Designing a small binder for an acyl-CoA thioester hydrolase

A methionine projects from a helix beside an exposed β-strand edge, offering a flexible, greasy side chain next to backbone that can hydrogen-bond with a partner. This is the binding site on our target, an acyl-CoA thioester hydrolase from Antricoccus suffuscus (possibly just one domain of it). All structures and outcomes here are model predictions, and experiments might show otherwise.

Target sequence: MVGEAVVEESSVRETYIHPVHLRWSDEDRNGHVNNSKFMTYTEDARIAWLGVMRAQTGAGPGSEGVILASLHCEYKAQVHFAHTKELEVLNTVRRIGSSSVELHQTVQVPGAEVVADLITVLVSFDYDAGRAAPWGDEQRAWLGKYVEGVGDAAAV

Starting binder, 69 residues: SPFSFYIEPKNGKLRLEADLPKDEFAKRLGIKASELKKEGDVYYYEPPKSDPDSVKEINALIAKLLNPQ

Here is the predicted structure of the unmutated complex.
């Protein structure tokens, strides 16, 4: 009989980590990473993350199948190029709507300072039909793995 | 220095808000301060002839805001 520990509680949430390897062309003439590159890094992380969903569920929008419904960003610090060659973008989910996902992205130096925090609302969109496309059950389950847990720091 | 910004499609246009003084906001965008609109205590920018559904245009507008003039 297989019944022991068959289903774990999903209190632990996944974080998608997108590594960024800095290039010399990312440096401005003051020795910092060009601030506009952070939008490129976070976009690349969203595209890669959605690509994982498509591969694992067999369905999902590509980069052209989502609308950016809103983006809020707190830009916090500059990155000194001489001090680091690596950044990372962390993706987690705040909420999942019928056709939307509220994505939390953090740009940081690994194990150190946060450079930027983003809250991005993405809408799955069917351009042929001209309307939002609801998430399928497998897509919702996949996105749910990344939902920031109630039992994290916010439960009081 | 830290600041925050918010961008969304609204009423068929792109709308960009930023937690910056009016003149600094306009300077970063390379526009006249008179091109900013006001709703309550918030200044915002609606670029003319933008496609609010274009991720590339949204990213380009944000890049202007983040790249000091």
């Amino acid at each position: 009989m297989v019944g022991e520990a068959v289903v774990e509680e999903s209190s632990v949430r996944e974080t998608y980590i997108h590594p960024v390897h800095l290039r010399w062309s990312d440096e401005d003439r003051n020795g910092h990473v060009n601030n506009s590159k952070f939008m490129t890094y976070t976009e690349d992380a969203r595209i890669a993350w959605l690509g994982v969903m498509r591969a694992q569920t067999g369905a999902g929008p590509g980069s052209e199948g989502v609308i950016l419904a809103s983006l809020h960003c707190e830009y916090k610090a500059q990155v000194h190029f001489a001090h680091t060659k690596e950044l990372e973008v962390l993706n987690t989910v705040r909420r999942i709507g019928s056709s939307s996902v509220e994505l939390h992205q953090t740009v940081q130096v690994p194990g150190a300072e946060v450079v930027a925090d983003l809250i991005t609302v993405l809408v799955s969109f069917d351009y042929d039909a001209g309307r939002a496309a609801p998430w399928g059950d497998e897509q919702r389950a996949w996105l749910g793995k990344y939902v920031e847990g109630v039992g994290d720091a916010a439960a009081v | 220095s830290p600041f925050s910004f918010y961008i969304e499609p609204k009423n068929g246009k792109l709308r960009l808000e930023a937690d910056l003084p009016k003149d600094e906001f306009a300077k970063r965008l390379g526009i006249k301060a008179s091109e900013l609109k006001k709703e309550g205590d918030v200044y915002y920018y609606e670029p003319p002839k933008s496609d609010p559904d274009s991720v590339k245009e949204i990213n380009a507008l944000i890049a202007k805001l983040l790249n000091p003039q």

The binder's first strand runs along target residues S70 to Y75, while its second helix meets target N35, M39, E43 and L68. Each round edits the baseline, meaning the best design so far. Edited positions always belong to the binder.

1. Q: F5 lies against target M39, L71 and C73, with a backbone hydrogen bond to C73, and Y6 touches target S70, L71 and H72. Is any binding benefit predicted from F5W with Y6W? A: None. The pair is a liability, and the baseline stays. The model cannot place this variant with confidence. Tryptophan may be too bulky at one or both positions, but the edits cannot be judged separately.

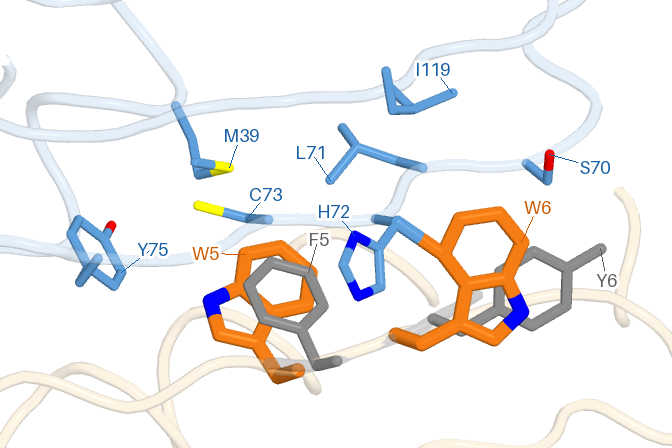
F5W and Y6W near target M39, L71, H72 and C73, with old side chains gray, new ones orange and target residues blue. In every panel, a dashed line is a polar contact in that particular model; the text counts only contacts that most of the models share.

2. Q: F3 makes a backbone hydrogen bond with target Y75. For predicted binding, is F3W an upgrade or a downgrade? A: An upgrade, and it becomes the baseline. W3 keeps the bond and also rests against Y75, while binder L66 picks up target S36. The larger indole ring probably buries more surface against the tyrosine.

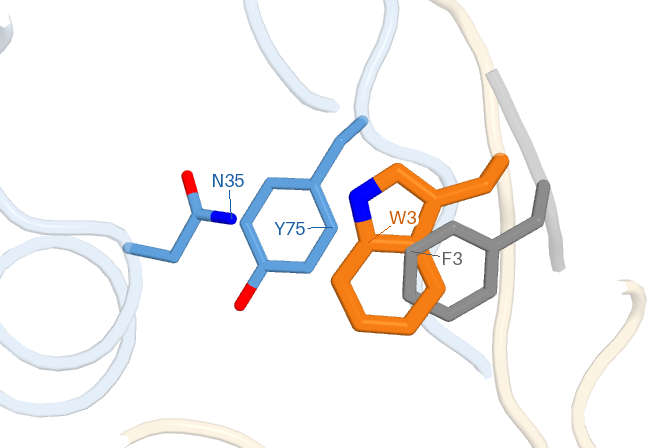
F3W beside target N35 and Y75.

3. Q: F5 now nestles among target M39, L71, C73 and Y75. Is the F5Q variant predicted to bind less well than the baseline? A: Yes, much less well, so F5 stays. No reliable binding arrangement emerges. Glutamine could still make the backbone bond to C73, so the likely trouble is a polar amide replacing a ring that fits this largely hydrophobic patch.

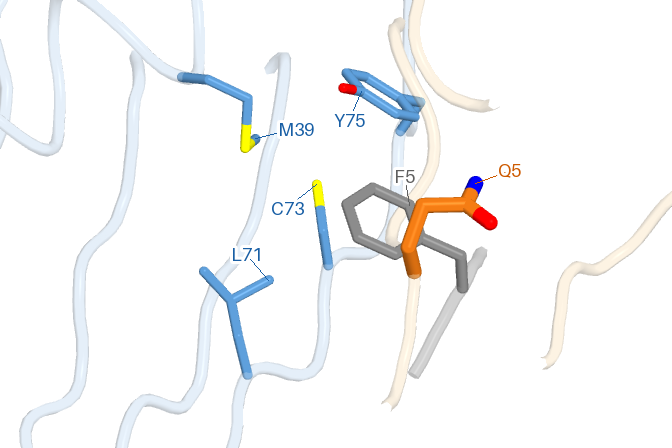
F5Q laid onto the earlier design's pose, with target M39, L71, C73 and Y75.

4. Q: E8 touches target S70, and V55, on the second helix, grazes target L68. Do E8M and V55T bring any predicted binding benefit? A: Yes, a large one, and both enter the baseline. T55 sits against target L68 and hydrogen-bonds to its backbone, while M8 only brushes target A69 and S70. Binder I58 gains contact with that same leucine, though Y6 loses target S70 and binder L66 loses target N35. Threonine is close to valine in shape but carries a hydroxyl, making the new bond a plausible cause. Neither edit is tested alone, however.

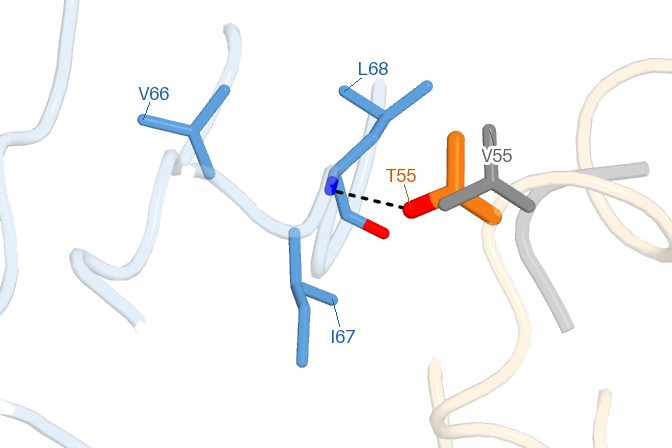
V55T beside target V66, I67 and L68.

5. Q: S4 touches target E74, while binder P68 sits in a loop with no lasting target contact. Is S4W with P68H a predicted upgrade or downgrade? A: An upgrade, and both are carried forward. W4 spans target H72 and E74, whereas H68 still makes no regular contact. Alternate side chains on a strand point the same way, so a broad ring can cover both of these target residues. That suggests W4 is responsible, without proving it.

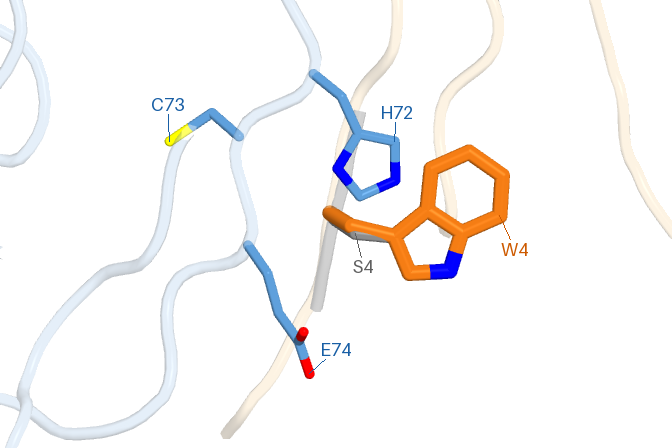
S4W beside target H72, C73 and E74.

6. Q: Binder L66 leans on target S36, M39 and Y75. Is the L66I variant expected to bind less well than the baseline? A: Yes, less well, and leucine stays. I66 keeps S36 and M39 but loses Y75. Isoleucine branches closer to the backbone, which probably leaves it the wrong shape to meet the whole patch.

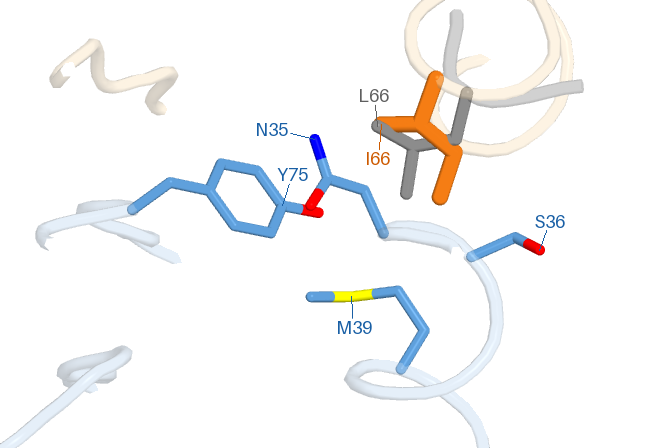
L66I with target N35, S36, M39 and Y75.

7. Q: W4 covers target H72 and E74, and P9 skims target A69 and S70. Any predicted binding benefit from W4L with P9Y? A: None. They are a major liability and are dropped. The binder's placement becomes uncertain. Leucine offers less flat surface than tryptophan, and losing proline may loosen the strand's end; either could be to blame.

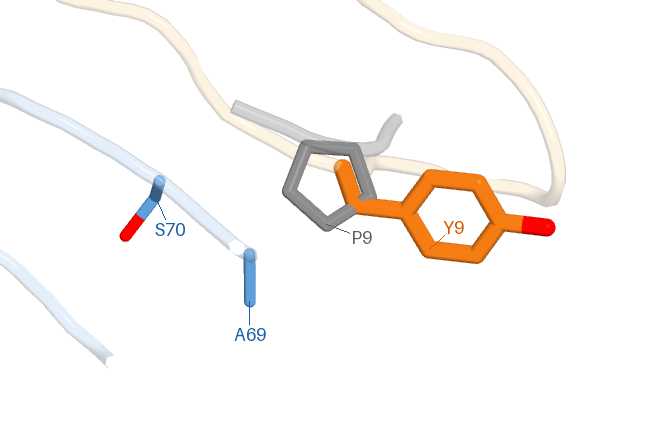
P9Y laid onto the earlier design's pose, near target A69 and S70.

8. Q: Binder N67, in a loop, hydrogen-bonds to target S36. In the model, is N67S an upgrade or a downgrade for binding? A: Neither; it is a sideways move, and the baseline keeps N67. The shorter serine makes no steady target contact. The lost bond seems to be worth little, perhaps because water can replace it.

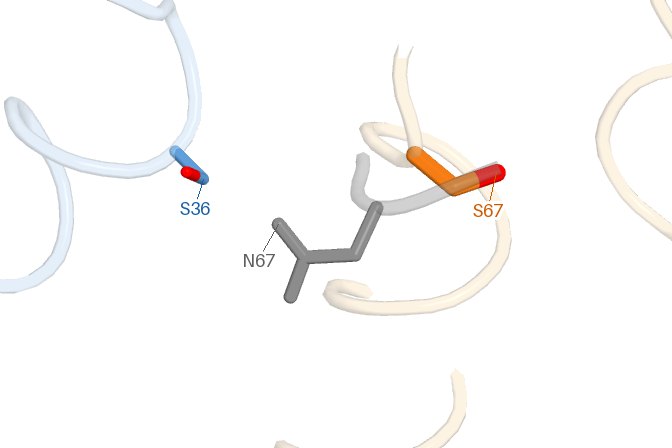
N67S near target S36.

9. Q: W3 rests on target Y75 and bonds to its backbone, while T55 does the same with target L68. With W3Y and T55E, is binding predicted to be weaker than the baseline's? A: Yes, far weaker, and neither is kept. Y3 preserves the Y75 contacts. E55 still touches L68, but loses the hydrogen bond and brings a negative charge near target E43. Binder F5 slips off target M39 and Y75, and I7 off target L71, despite new contacts from binder N59 to target M39 and binder L66 to target N35. Repulsion and the lost bond are likely culprits, though the smaller ring may contribute.

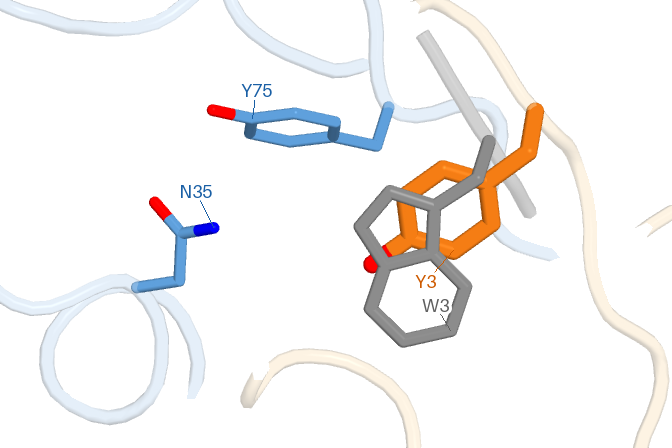
W3Y beside target N35 and Y75.

10. Q: Binder I62 touches target M39, and binder L66 meets target S36, M39 and Y75. Is any binding benefit expected from I62V with L66I? A: None. They are a liability, so the baseline stands. V62 still reaches M39, while I66 again misses Y75. Since L66I is unfavorable alone, it may explain the result, leaving valine's effect unclear.

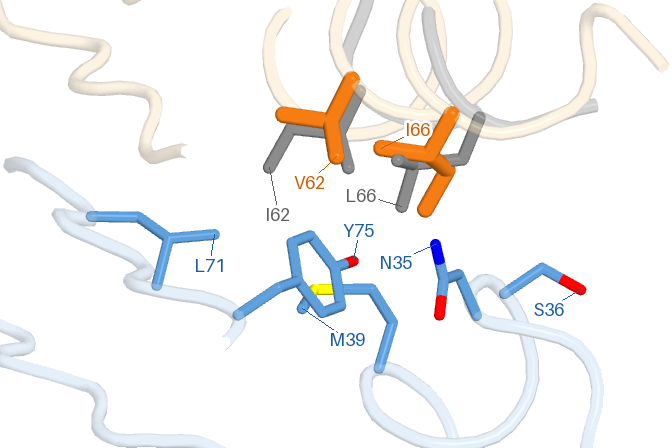
L66I and I62V with target S36, M39, L71 and Y75.

11. Q: F5 sits among target M39, L71, C73 and Y75, and binder N67 bonds to target S36. For modelled binding, is F5Y with N67Y an upgrade or a downgrade? A: A steep downgrade, and both are discarded. The model finds no convincing fit. The added hydroxyl at position 5 may lack room or a bonding partner, although a bulky ring at 67 could also interfere.

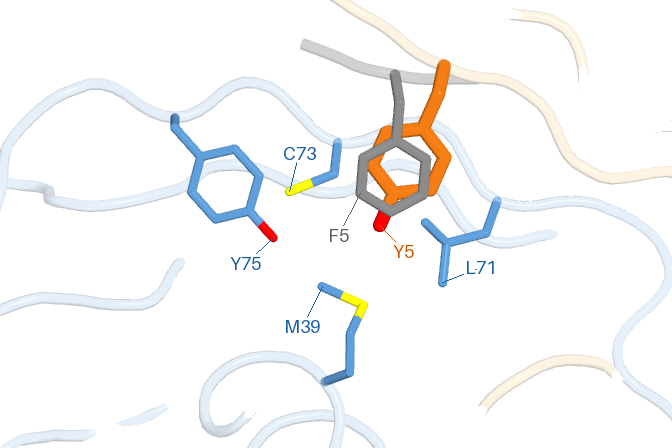
F5Y among target M39, L71, C73 and Y75.

12. Q: W3 lies against target Y75, and W4 across target H72 and E74. Does the variant with W3F and W4E bind less well than the baseline in the predictions? A: Yes, by a wide margin, so both tryptophans stay. F3 holds the Y75 contacts. E4 touches both target neighbors and hydrogen-bonds to H72, but puts its negative charge beside E74. Binder F5 loses target Y75, and T55 loses its bond to target L68. Gains from binder Y6, N59 and L66 to target S70, E43 and N35, respectively, do not compensate. Charge repulsion and reduced ring surface may both matter.

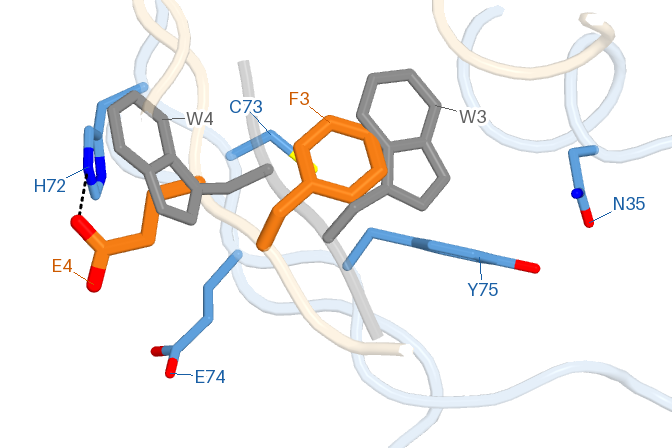
W4E and W3F beside target H72, E74 and Y75.

13. Q: F5 and binder I62 both press on target M39, with F5 also reaching target L71, C73 and Y75. Any computed binding benefit from F5L with I62L? A: None. They are a severe liability and are left behind. The binder has no dependable position on the target. Both edits remain hydrophobic, which suggests that shape matters here too, though the loss cannot be pinned on either one.

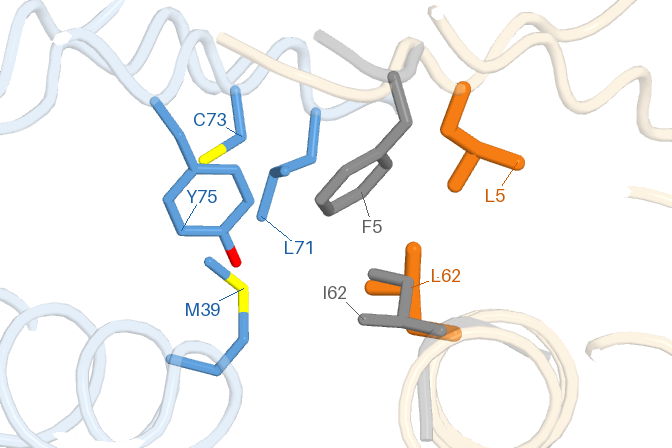
F5L and I62L laid onto the earlier design's pose, with target M39, L71, C73 and Y75.

14. Q: P2 grazes target Y75 and K76, while I7 touches target L71 and pairs with its backbone. Is P2W with I7F an upgrade or a downgrade for predicted binding? A: A large downgrade; the baseline is unchanged. The complex is too uncertain to read contacts from. A ring at 7 may fit poorly against L71, or replacing proline may disturb the approach to the strand.

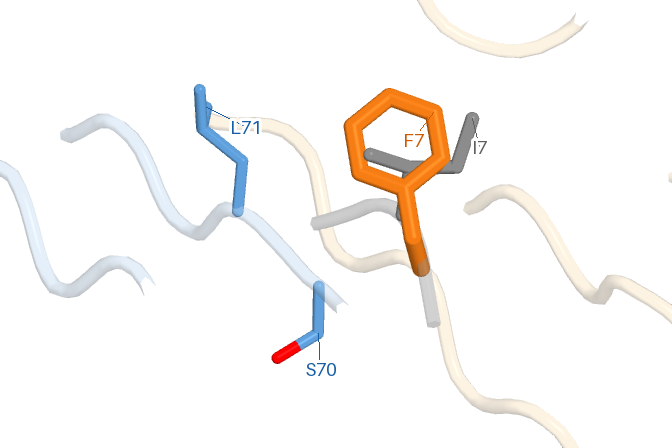
I7F laid onto the earlier design's pose, beside target S70 and L71.

15. Q: Y6 lies along target L71 and H72, and binder L66 against target S36, M39 and Y75. Are Y6R and L66M predicted to weaken binding relative to the baseline? A: Yes, greatly, and neither is adopted. R6 touches and hydrogen-bonds to H72 but loses L71. M66 retains Y75 and trades S36 and M39 for target N35. Giving up hydrophobic contact in both places probably outweighs the new bond.

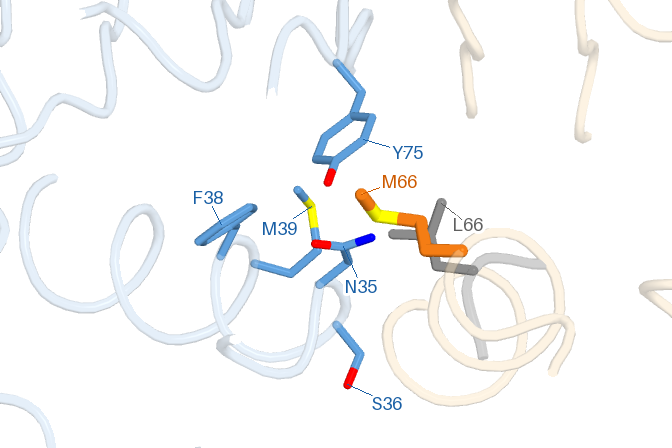
L66M with target N35, S36, M39 and Y75, the old binder laid onto the new pose.

16. Q: I7 meets target L71 through both side-chain contact and a backbone hydrogen bond. Does the model see any binding benefit in I7L? A: None. It is a liability, and isoleucine remains. L7 keeps the bond but no longer nestles against L71. Isoleucine's branching near the backbone suits β-strands and probably positions its side chain better here.

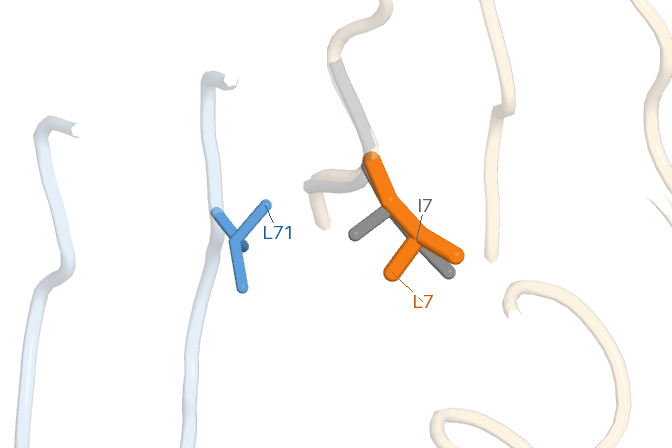
I7L beside target L71.

17. Q: Y6 touches target L71 and H72, while binder D53, in a loop, brushes target I67. Is Y6D with D53F expected to be an upgrade or a downgrade for binding? A: A downgrade, so it is set aside. The binder docks differently, with D6 forming a salt bridge to target R54 and F53 making a backbone hydrogen bond to target Q56. Losing the tyrosine may weaken the original arrangement, but these new contacts say little about the original site.

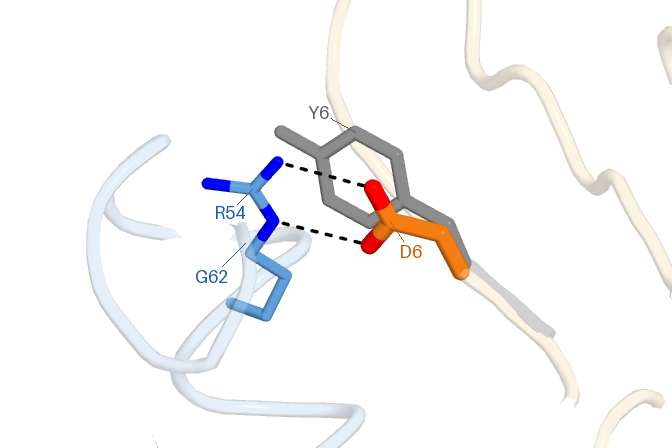
Y6D with target R54 and G62, the old binder laid onto the new pose.

18. Q: M8 makes only glancing contact with target A69 and S70. Is the M8K variant predicted to bind less well than the baseline? A: No, about as well, and the baseline keeps M8. K8 brushes the same residues, so this position probably stays mostly exposed to water. That hints that methionine itself adds little in round 4, although removing the glutamate could have helped.

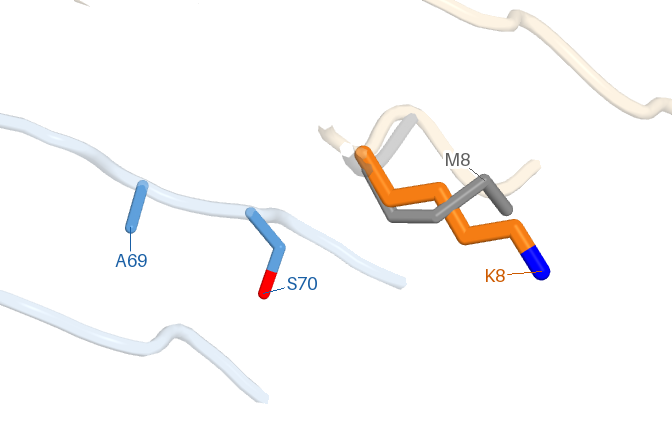
M8K near target A69 and S70.

The best design is the one from round 5, carrying F3W, S4W, E8M, V55T and P68H. It is predicted to bind far better than the starting binder, with a confidently modelled interface.

Final binder: SPWWFYIMPKNGKLRLEADLPKDEFAKRLGIKASELKKEGDVYYYEPPKSDPDSTKEINALIAKLLNHQ

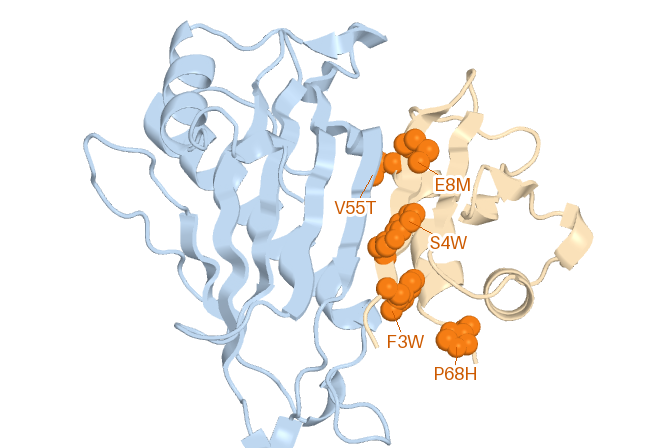
The whole final complex, with the target pale blue, the binder pale orange and side chains that differ from the start shown as orange spheres.

What does this target want? The predictions favor a binder strand whose backbone pairs with target L71, C73 and Y75. Along it, they favor tryptophan at 3 against Y75, a broad ring at 4 over H72 and E74, phenylalanine at 5 between M39 and the target strand, and isoleucine at 7 against L71. Tyrosine at 6 also belongs to the best design, though it is never changed alone. On the binder's helix, they favor a small hydroxyl-bearing residue at 55 to meet the backbone of target L68, hydrophobic support from I58 and I62, and leucine at 66 spanning target S36, M39 and Y75. Binder positions 8 and 67 tolerate lysine and serine, respectively.

The predictions argue against negative charges near target E43 or E74, although that evidence comes from paired edits. They also argue against replacing F5, since every variant that does so loses a clear binding arrangement, and against treating leucine and isoleucine as interchangeable at binder positions 7 and 66.